# A minibinder and its variants against a DUF3775 protein

The target was a DUF3775 domain-containing protein from Alphaproteobacteria, or possibly one domain of it: MDELTINSEYMRRLLEKLRAVMGREGEVMPDIAGNASDDERPATLQETPGDLLLQELTEEIEAMDDDHKHELVALMWLGRGDFSAAEWPEAMSLAAERHDGPTSRYLLSHPRVADQLASGLEELGYSHVLQDGLY

The starting binder had 72 residues: SNEETERFVWDRLLPKDRPGFRRLVASLRAQREAGLRALGGDDDARAIFERDFAEYADSAMLRFLRNARRAN

All structures and binding outcomes described here were estimated by computation, and none was measured.

The site combined charged residues with the nonpolar surfaces of target W77, F83, L94 and P111. The binder's third helix made most of the contacts. Its R51, D52, E55 and D58 addressed a largely basic region formed by target R80, Y106, H110, P111, R112 and Q116. Binder S59, L62 and R63 met target W77, R80 and D82, while binder L65, R66, R69 and R70 reached across target F83, E87, L94 and E97. From the first helix, binder E4, T5, F8 and R12 engaged the target between L94 and R105.

## T5D/S59D

T5D/S59D likely made a far poorer binder than the starting design. Binder T5 had hydrogen-bonded to target R98, and binder S59 had rested against target R80 while hydrogen-bonding to D82. With both aspartates present, the complex could not be modelled reliably. Repulsion between the new D59 and target D82 was a plausible cause, but the two replacements were not separated.

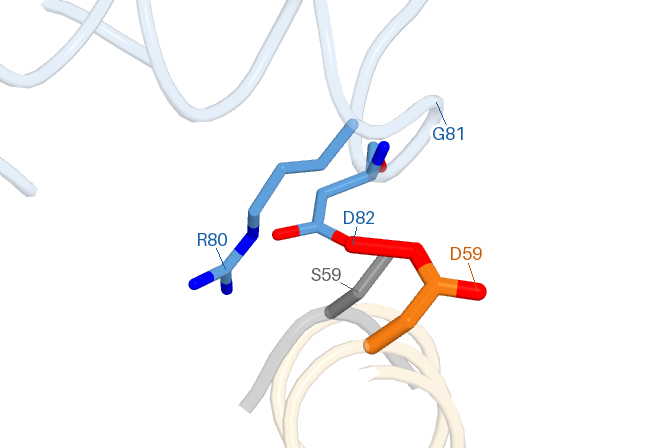
S59D beside target R80, G81 and D82, with the old side chain in gray, the new one in orange and target residues in blue. Each close-up shows one of several predicted models, with close polar atoms joined by dashes; the text goes by what most predictions agree on, which may be fewer bonds.

## D58M/L62E

Carrying D58M/L62E, the binder was predicted to bind worse than the starting design. Binder D58 had formed a salt bridge with target R80 and hydrogen bonds with Y106 and H110, while binder L62 had lain against target W77. No dependable binding arrangement emerged. Either removing a paired charge or putting a carboxylate beside an aromatic ring could have been responsible.

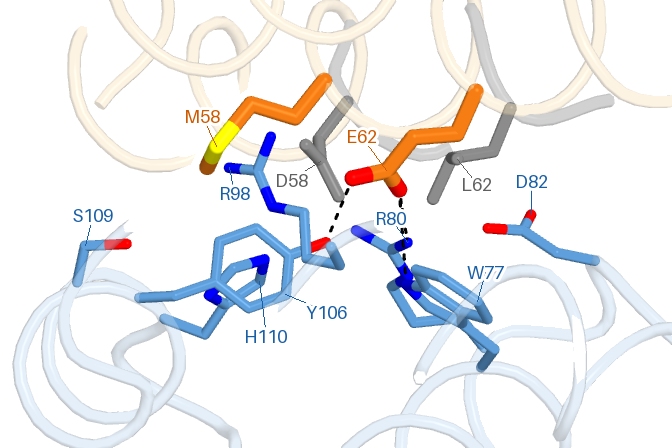
D58M and L62E near target W77, R80, Y106 and H110.

## I48L

I48L seemed to leave predicted affinity intact, and the starting design remained the reference. Neither isomer kept a steady hold on the target from this third-helix position. Elsewhere, binder R12 lost its hydrogen bond to the backbone of target E97, and binder E55 and R69 lost packing against target R112 and L94, respectively, at no apparent cost.

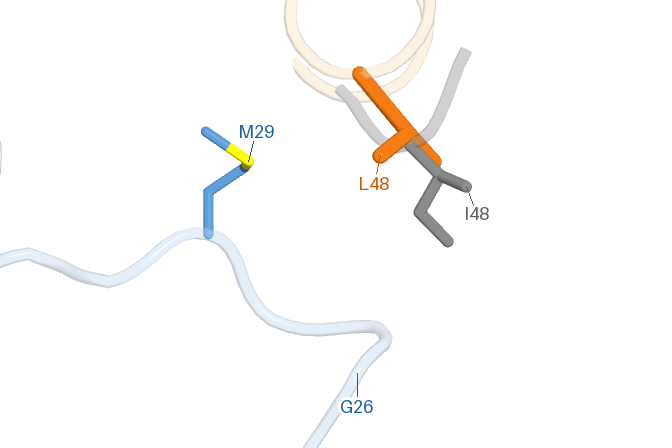
I48L with target G26 and M29.

## R66M

For R66M, the prediction was essentially no change in binding, so arginine stayed. Binder R66 had touched target D82 and F83 and hydrogen-bonded to the D82 backbone. Methionine gave up that bond and lay against target F83, E87 and E90, with some rearrangement of packing earlier in the helix. Its new contacts may have offset the lost polar one.

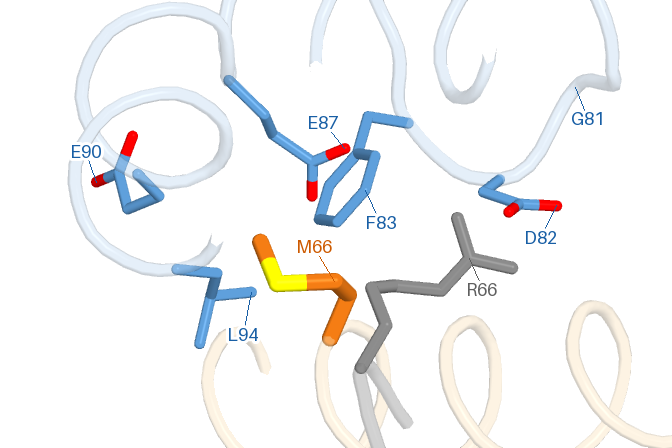
R66M among target D82, F83, E87 and E90.

## S59Q

Against the starting design, the S59Q variant lost heavily on predicted affinity. Serine had fitted against target R80 and hydrogen-bonded to D82, whereas the glutamine design could not be placed with confidence. Since glutamine can also donate hydrogen bonds, its greater size was the likelier difficulty.

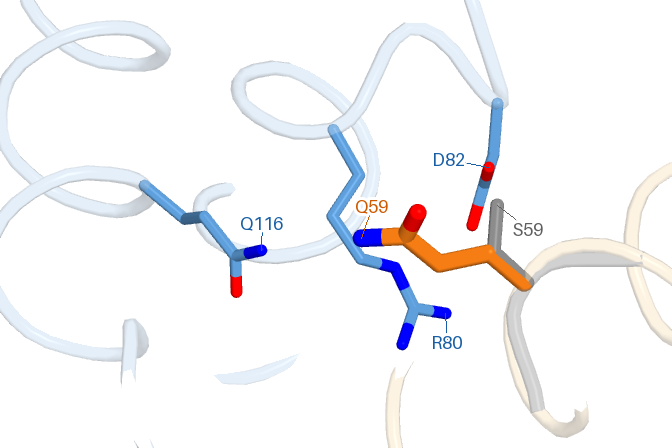
S59Q laid onto the earlier design's pose, with target R80, D82 and Q116.

## E55D

Modelling suggested that, with E55D, the binder gained affinity for the target. Glutamate had leaned on target H110 and R112, forming a salt bridge with R112 and a hydrogen bond with Q116. Aspartate kept the Q116 bond, added one to H110 and paired with R80 instead. Shortening the side chain by a methylene apparently put the same charge among better-placed partners. This became the best design so far and the basis for further replacements.

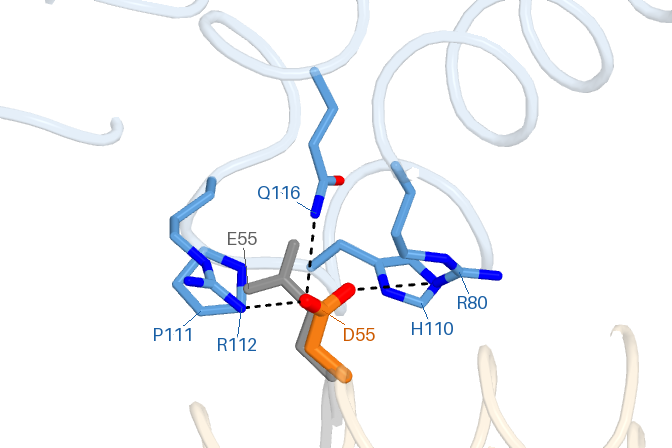
E55D among target R80, H110, R112 and Q116.

## S59K

S59K likely gave a much poorer binder than the best design so far. No reliable complex was obtained once lysine replaced the serine beside target R80 and D82. Lysine might in principle have paired with D82, but it also brought a long, positive side chain close to R80. As with glutamine, lack of room was a reasonable inference.

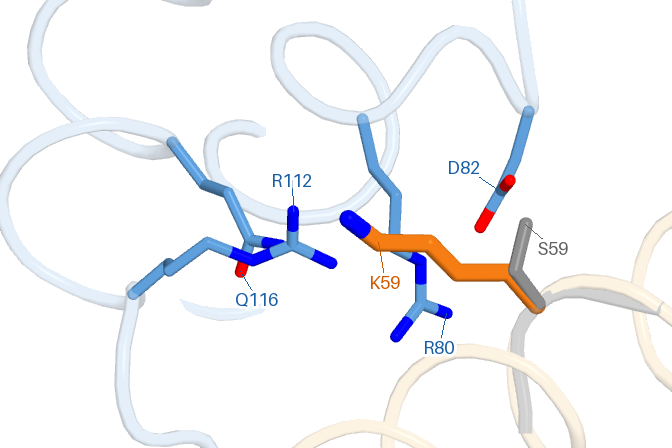
S59K superimposed on the earlier design's pose, near target R80, D82, R112 and Q116.

## F8D

With F8D, the binder was expected to bind about as well as the best design so far, and the replacement was not kept. The first-helix phenylalanine had covered target L94, E97 and R98, whereas aspartate sat against R98 and D100. Binder R12 moved its hydrogen bond from the backbone of target E97 to that of L94 and packed against E97. This adjustment may have compensated for the missing ring, although binder R63 and R66 also shed contacts.

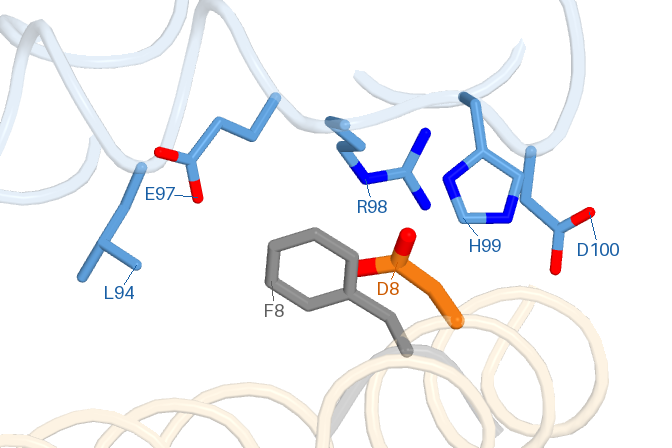
F8D beside target L94, E97, R98 and D100.

## L65G

L65G appeared to diminish predicted affinity relative to the E55D design. Binder L65, in the third helix, had made a hydrophobic contact with target L94 that glycine could not supply, and binder R66 also stopped packing against target D82. Both the lost nonpolar surface and glycine's tendency to destabilize helices could have contributed.

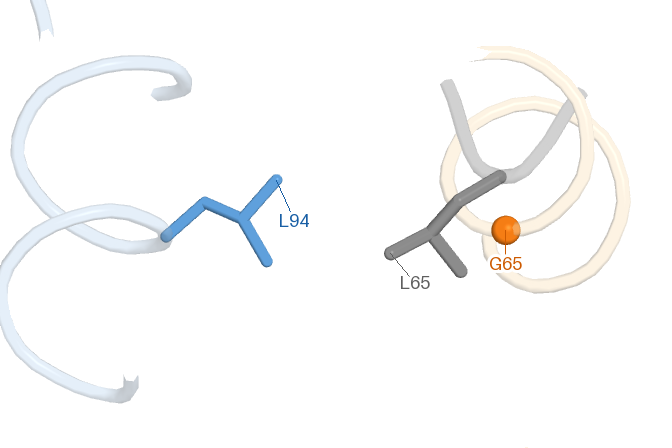
L65G opposite target L94.

## R7M

The prediction for R7M was no appreciable effect on binding, which left the E55D design in place. Neither arginine nor methionine made a lasting target contact from this first-helix position, consistent with its charge mattering little to recognition.

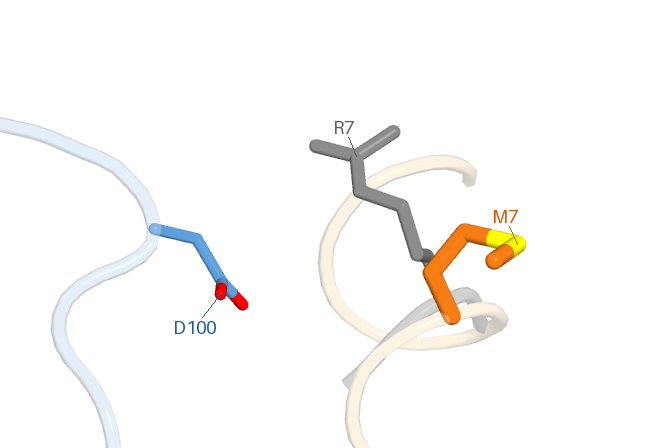
R7M with target D100.

## S27A/D55E

Compared with the best design so far, the S27A/D55E variant lost on computed affinity. Binder position 27, in the second helix, had no stable target contact in either form. The restored E55 returned to target R112, giving up the salt bridge to R80 and the hydrogen bond to H110, and binder D58 lost its packing against H110. The earlier result for E55D alone pointed to this reversal as the probable cause.

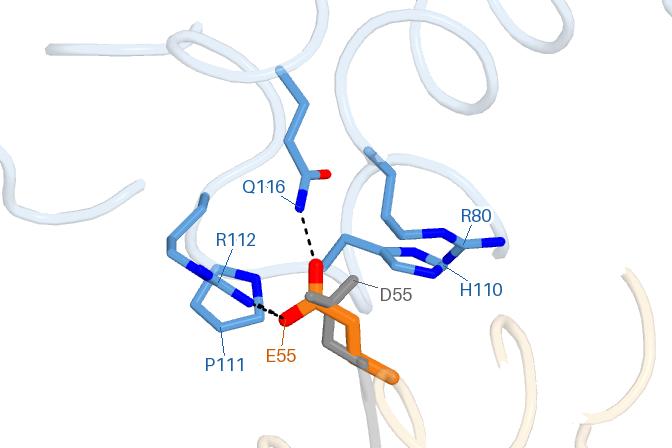
D55E among target R80, H110, R112 and Q116.

## D55L

Modelling indicated that D55L cost the binder a great deal of affinity, and its position on the target became uncertain. Leucine could reproduce neither the aspartate's salt bridge to target R80 nor its hydrogen bonds to H110 and Q116. Together with the glutamate results, this suggested that both charge and reach mattered here.

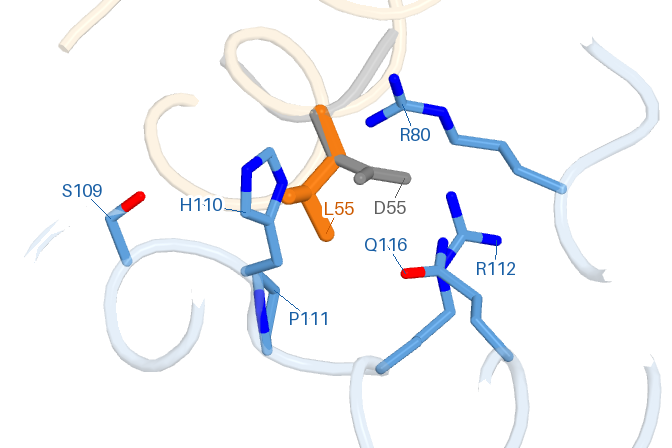
D55L laid onto the earlier design's pose, with target R80, H110, R112 and Q116.

## F8N

F8N likely produced a far weaker binder than the best design so far. It removed the ring that had lain across target L94, E97 and R98, and no trustworthy pose resulted. Yet the similarly sized aspartate had been tolerated, so loss of the ring was an insufficient explanation. Aspartate's charge near target R98 may have helped, but the contacts did not settle the matter.

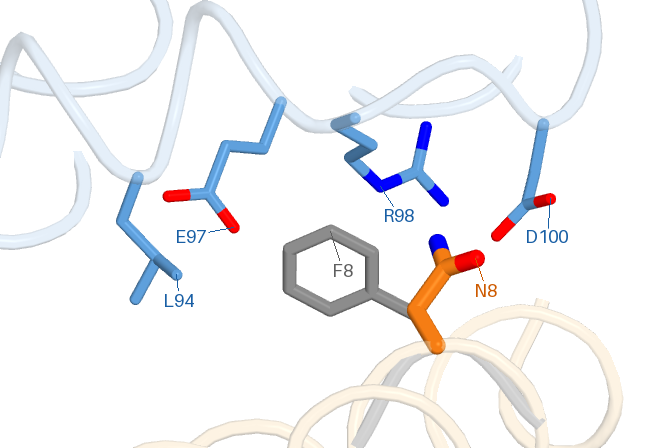
F8N placed on the earlier design's pose, beside target L94, E97, R98 and D100.

## R66K

Carrying R66K, the binder was predicted to bind far better than the best design so far. Lysine preserved arginine's hydrogen bond to the target D82 backbone and its contact with F83, and added a salt bridge to E87. Packing against D82 was lost, as was the hydrogen bond from binder R63 to the target R80 backbone.

Lysine's compact ammonium group apparently served the backbone and the carboxylate at once, which neither arginine nor methionine had done. R66K was carried forward with E55D.

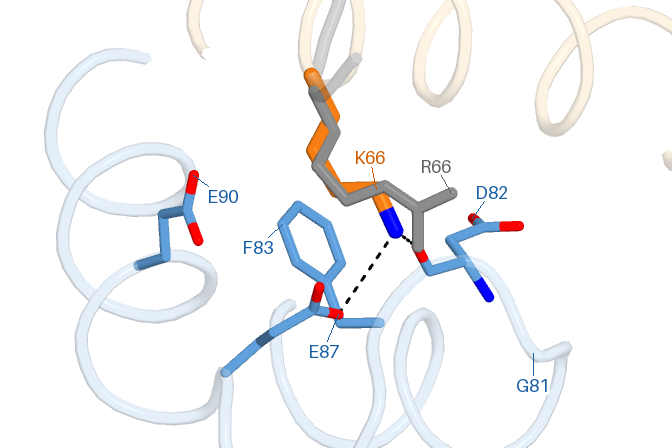
R66K among target D82, F83 and E87.

## D52Y/L62I

D52Y/L62I seemed to enhance predicted affinity further. Binder D52 had by then only grazed target R112, whereas tyrosine rested against both P111 and R112. Binder I62 kept leucine's contact with target W77 and extended to D82 and F83. The broad ring and the differently branched aliphatic chain may each have improved the fit, but their contributions could not be separated. Both joined E55D and R66K in the best design so far.

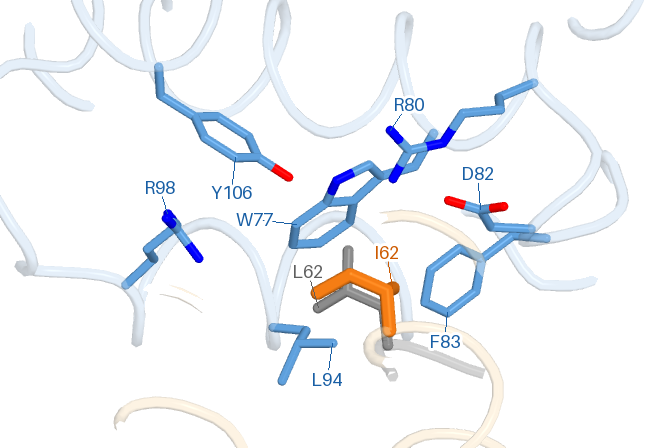
L62I near target W77, D82 and F83.

## R51I/D58L

For R51I/D58L, the prediction was reduced binding. Binder R51 had paired with target E25 and touched P111, while isoleucine met S109 instead. Binder D58 had engaged target R80, Y106 and H110 through a salt bridge, a hydrogen bond and packing, whereas leucine lay against W77.

The binder also shifted. Its S1 and N2 found hydrogen bonds around target R98 and H99, but its E4 lost the salt bridge to target R105 and its F8 left target E97 and R98. The two charged residues may have helped hold the binder in register, though neither was replaced alone.

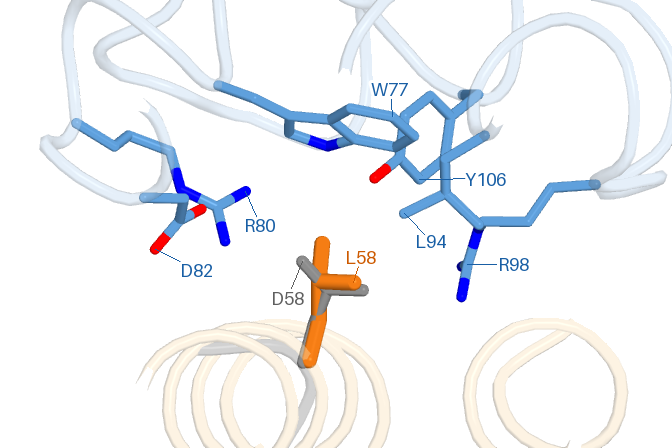
D58L with the old binder laid onto the new pose, near target W77, R80 and Y106.

## S59M

Against the best design so far, the S59M variant lost by a wide margin in predicted affinity. Methionine touched target R80 and D82 but lacked serine's hydrogen bond. The binder moved, breaking the salt bridge from its R51 to target E25 and the contact of its I62 with target D82. A larger side chain apparently fitted here only by displacing the binder.

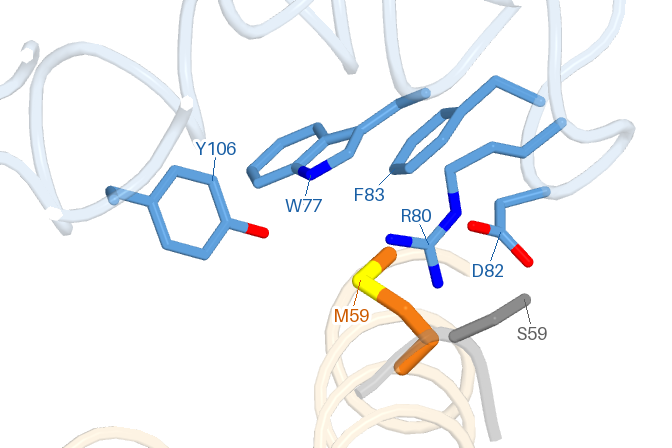
S59M among target W77, R80, D82 and F83.

## R70H

Modelling suggested that the binder retained its affinity upon R70H, and the best design so far stood. Near the end of the third helix, arginine had formed salt bridges with target E87 and E90. Histidine touched and hydrogen-bonded to E90, while binder R51 switched its salt bridge from target E25 to E27. The ion pairs at this edge of the interface were perhaps easily substituted.

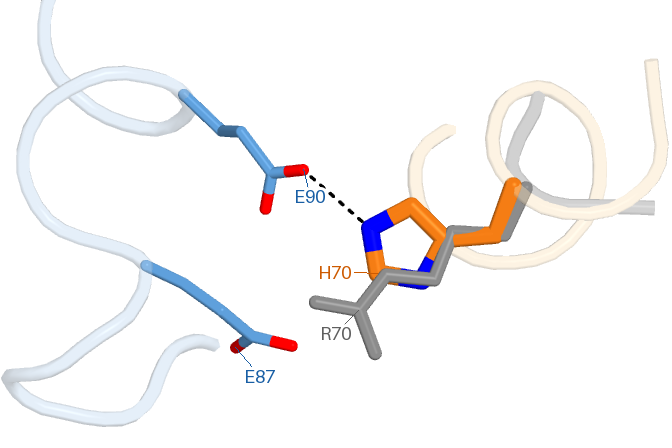
R70H beside target E87 and E90.

## The resulting design

The best design overall carried D52Y/E55D/L62I/R66K and had this sequence: SNEETERFVWDRLLPKDRPGFRRLVASLRAQREAGLRALGGDDDARAIFERYFADYADSAMIRFLKNARRAN

It was predicted to bind far better than the starting design, and its interface was modelled with confidence. All four replacements lay in the third helix.

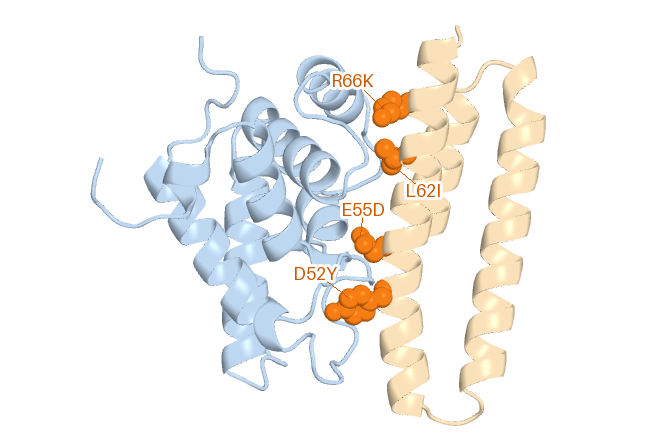
The whole final complex, with the target in pale blue, the binder in pale orange and side chains that differ from the start as orange spheres.

## What the target wants from a binder

The predictions favored a third helix that offered short acidic side chains to the region around target R80 and basic ones to target D82 and E87. The clearest preferences were aspartate at binder position 55, meeting target R80, H110 and Q116, and lysine at 66, linking the target D82 backbone with E87. Between them, position 59 did best as a small, hydrogen-bonding serine, and 65 did better with leucine against target L94 than with glycine. Support for binder Y52 and I62, and for keeping R51 and D58, came only from paired replacements.

In the first helix, phenylalanine was a sound choice at position 8, where aspartate was tolerated but asparagine was not. Binder positions 7, 48 and 70 each accepted the one alternative tried. The predictions argued against larger residues at 59, a longer or nonpolar residue at 55, glycine at 65 and, less certainly, nonpolar residues at 58 or an acid at 62.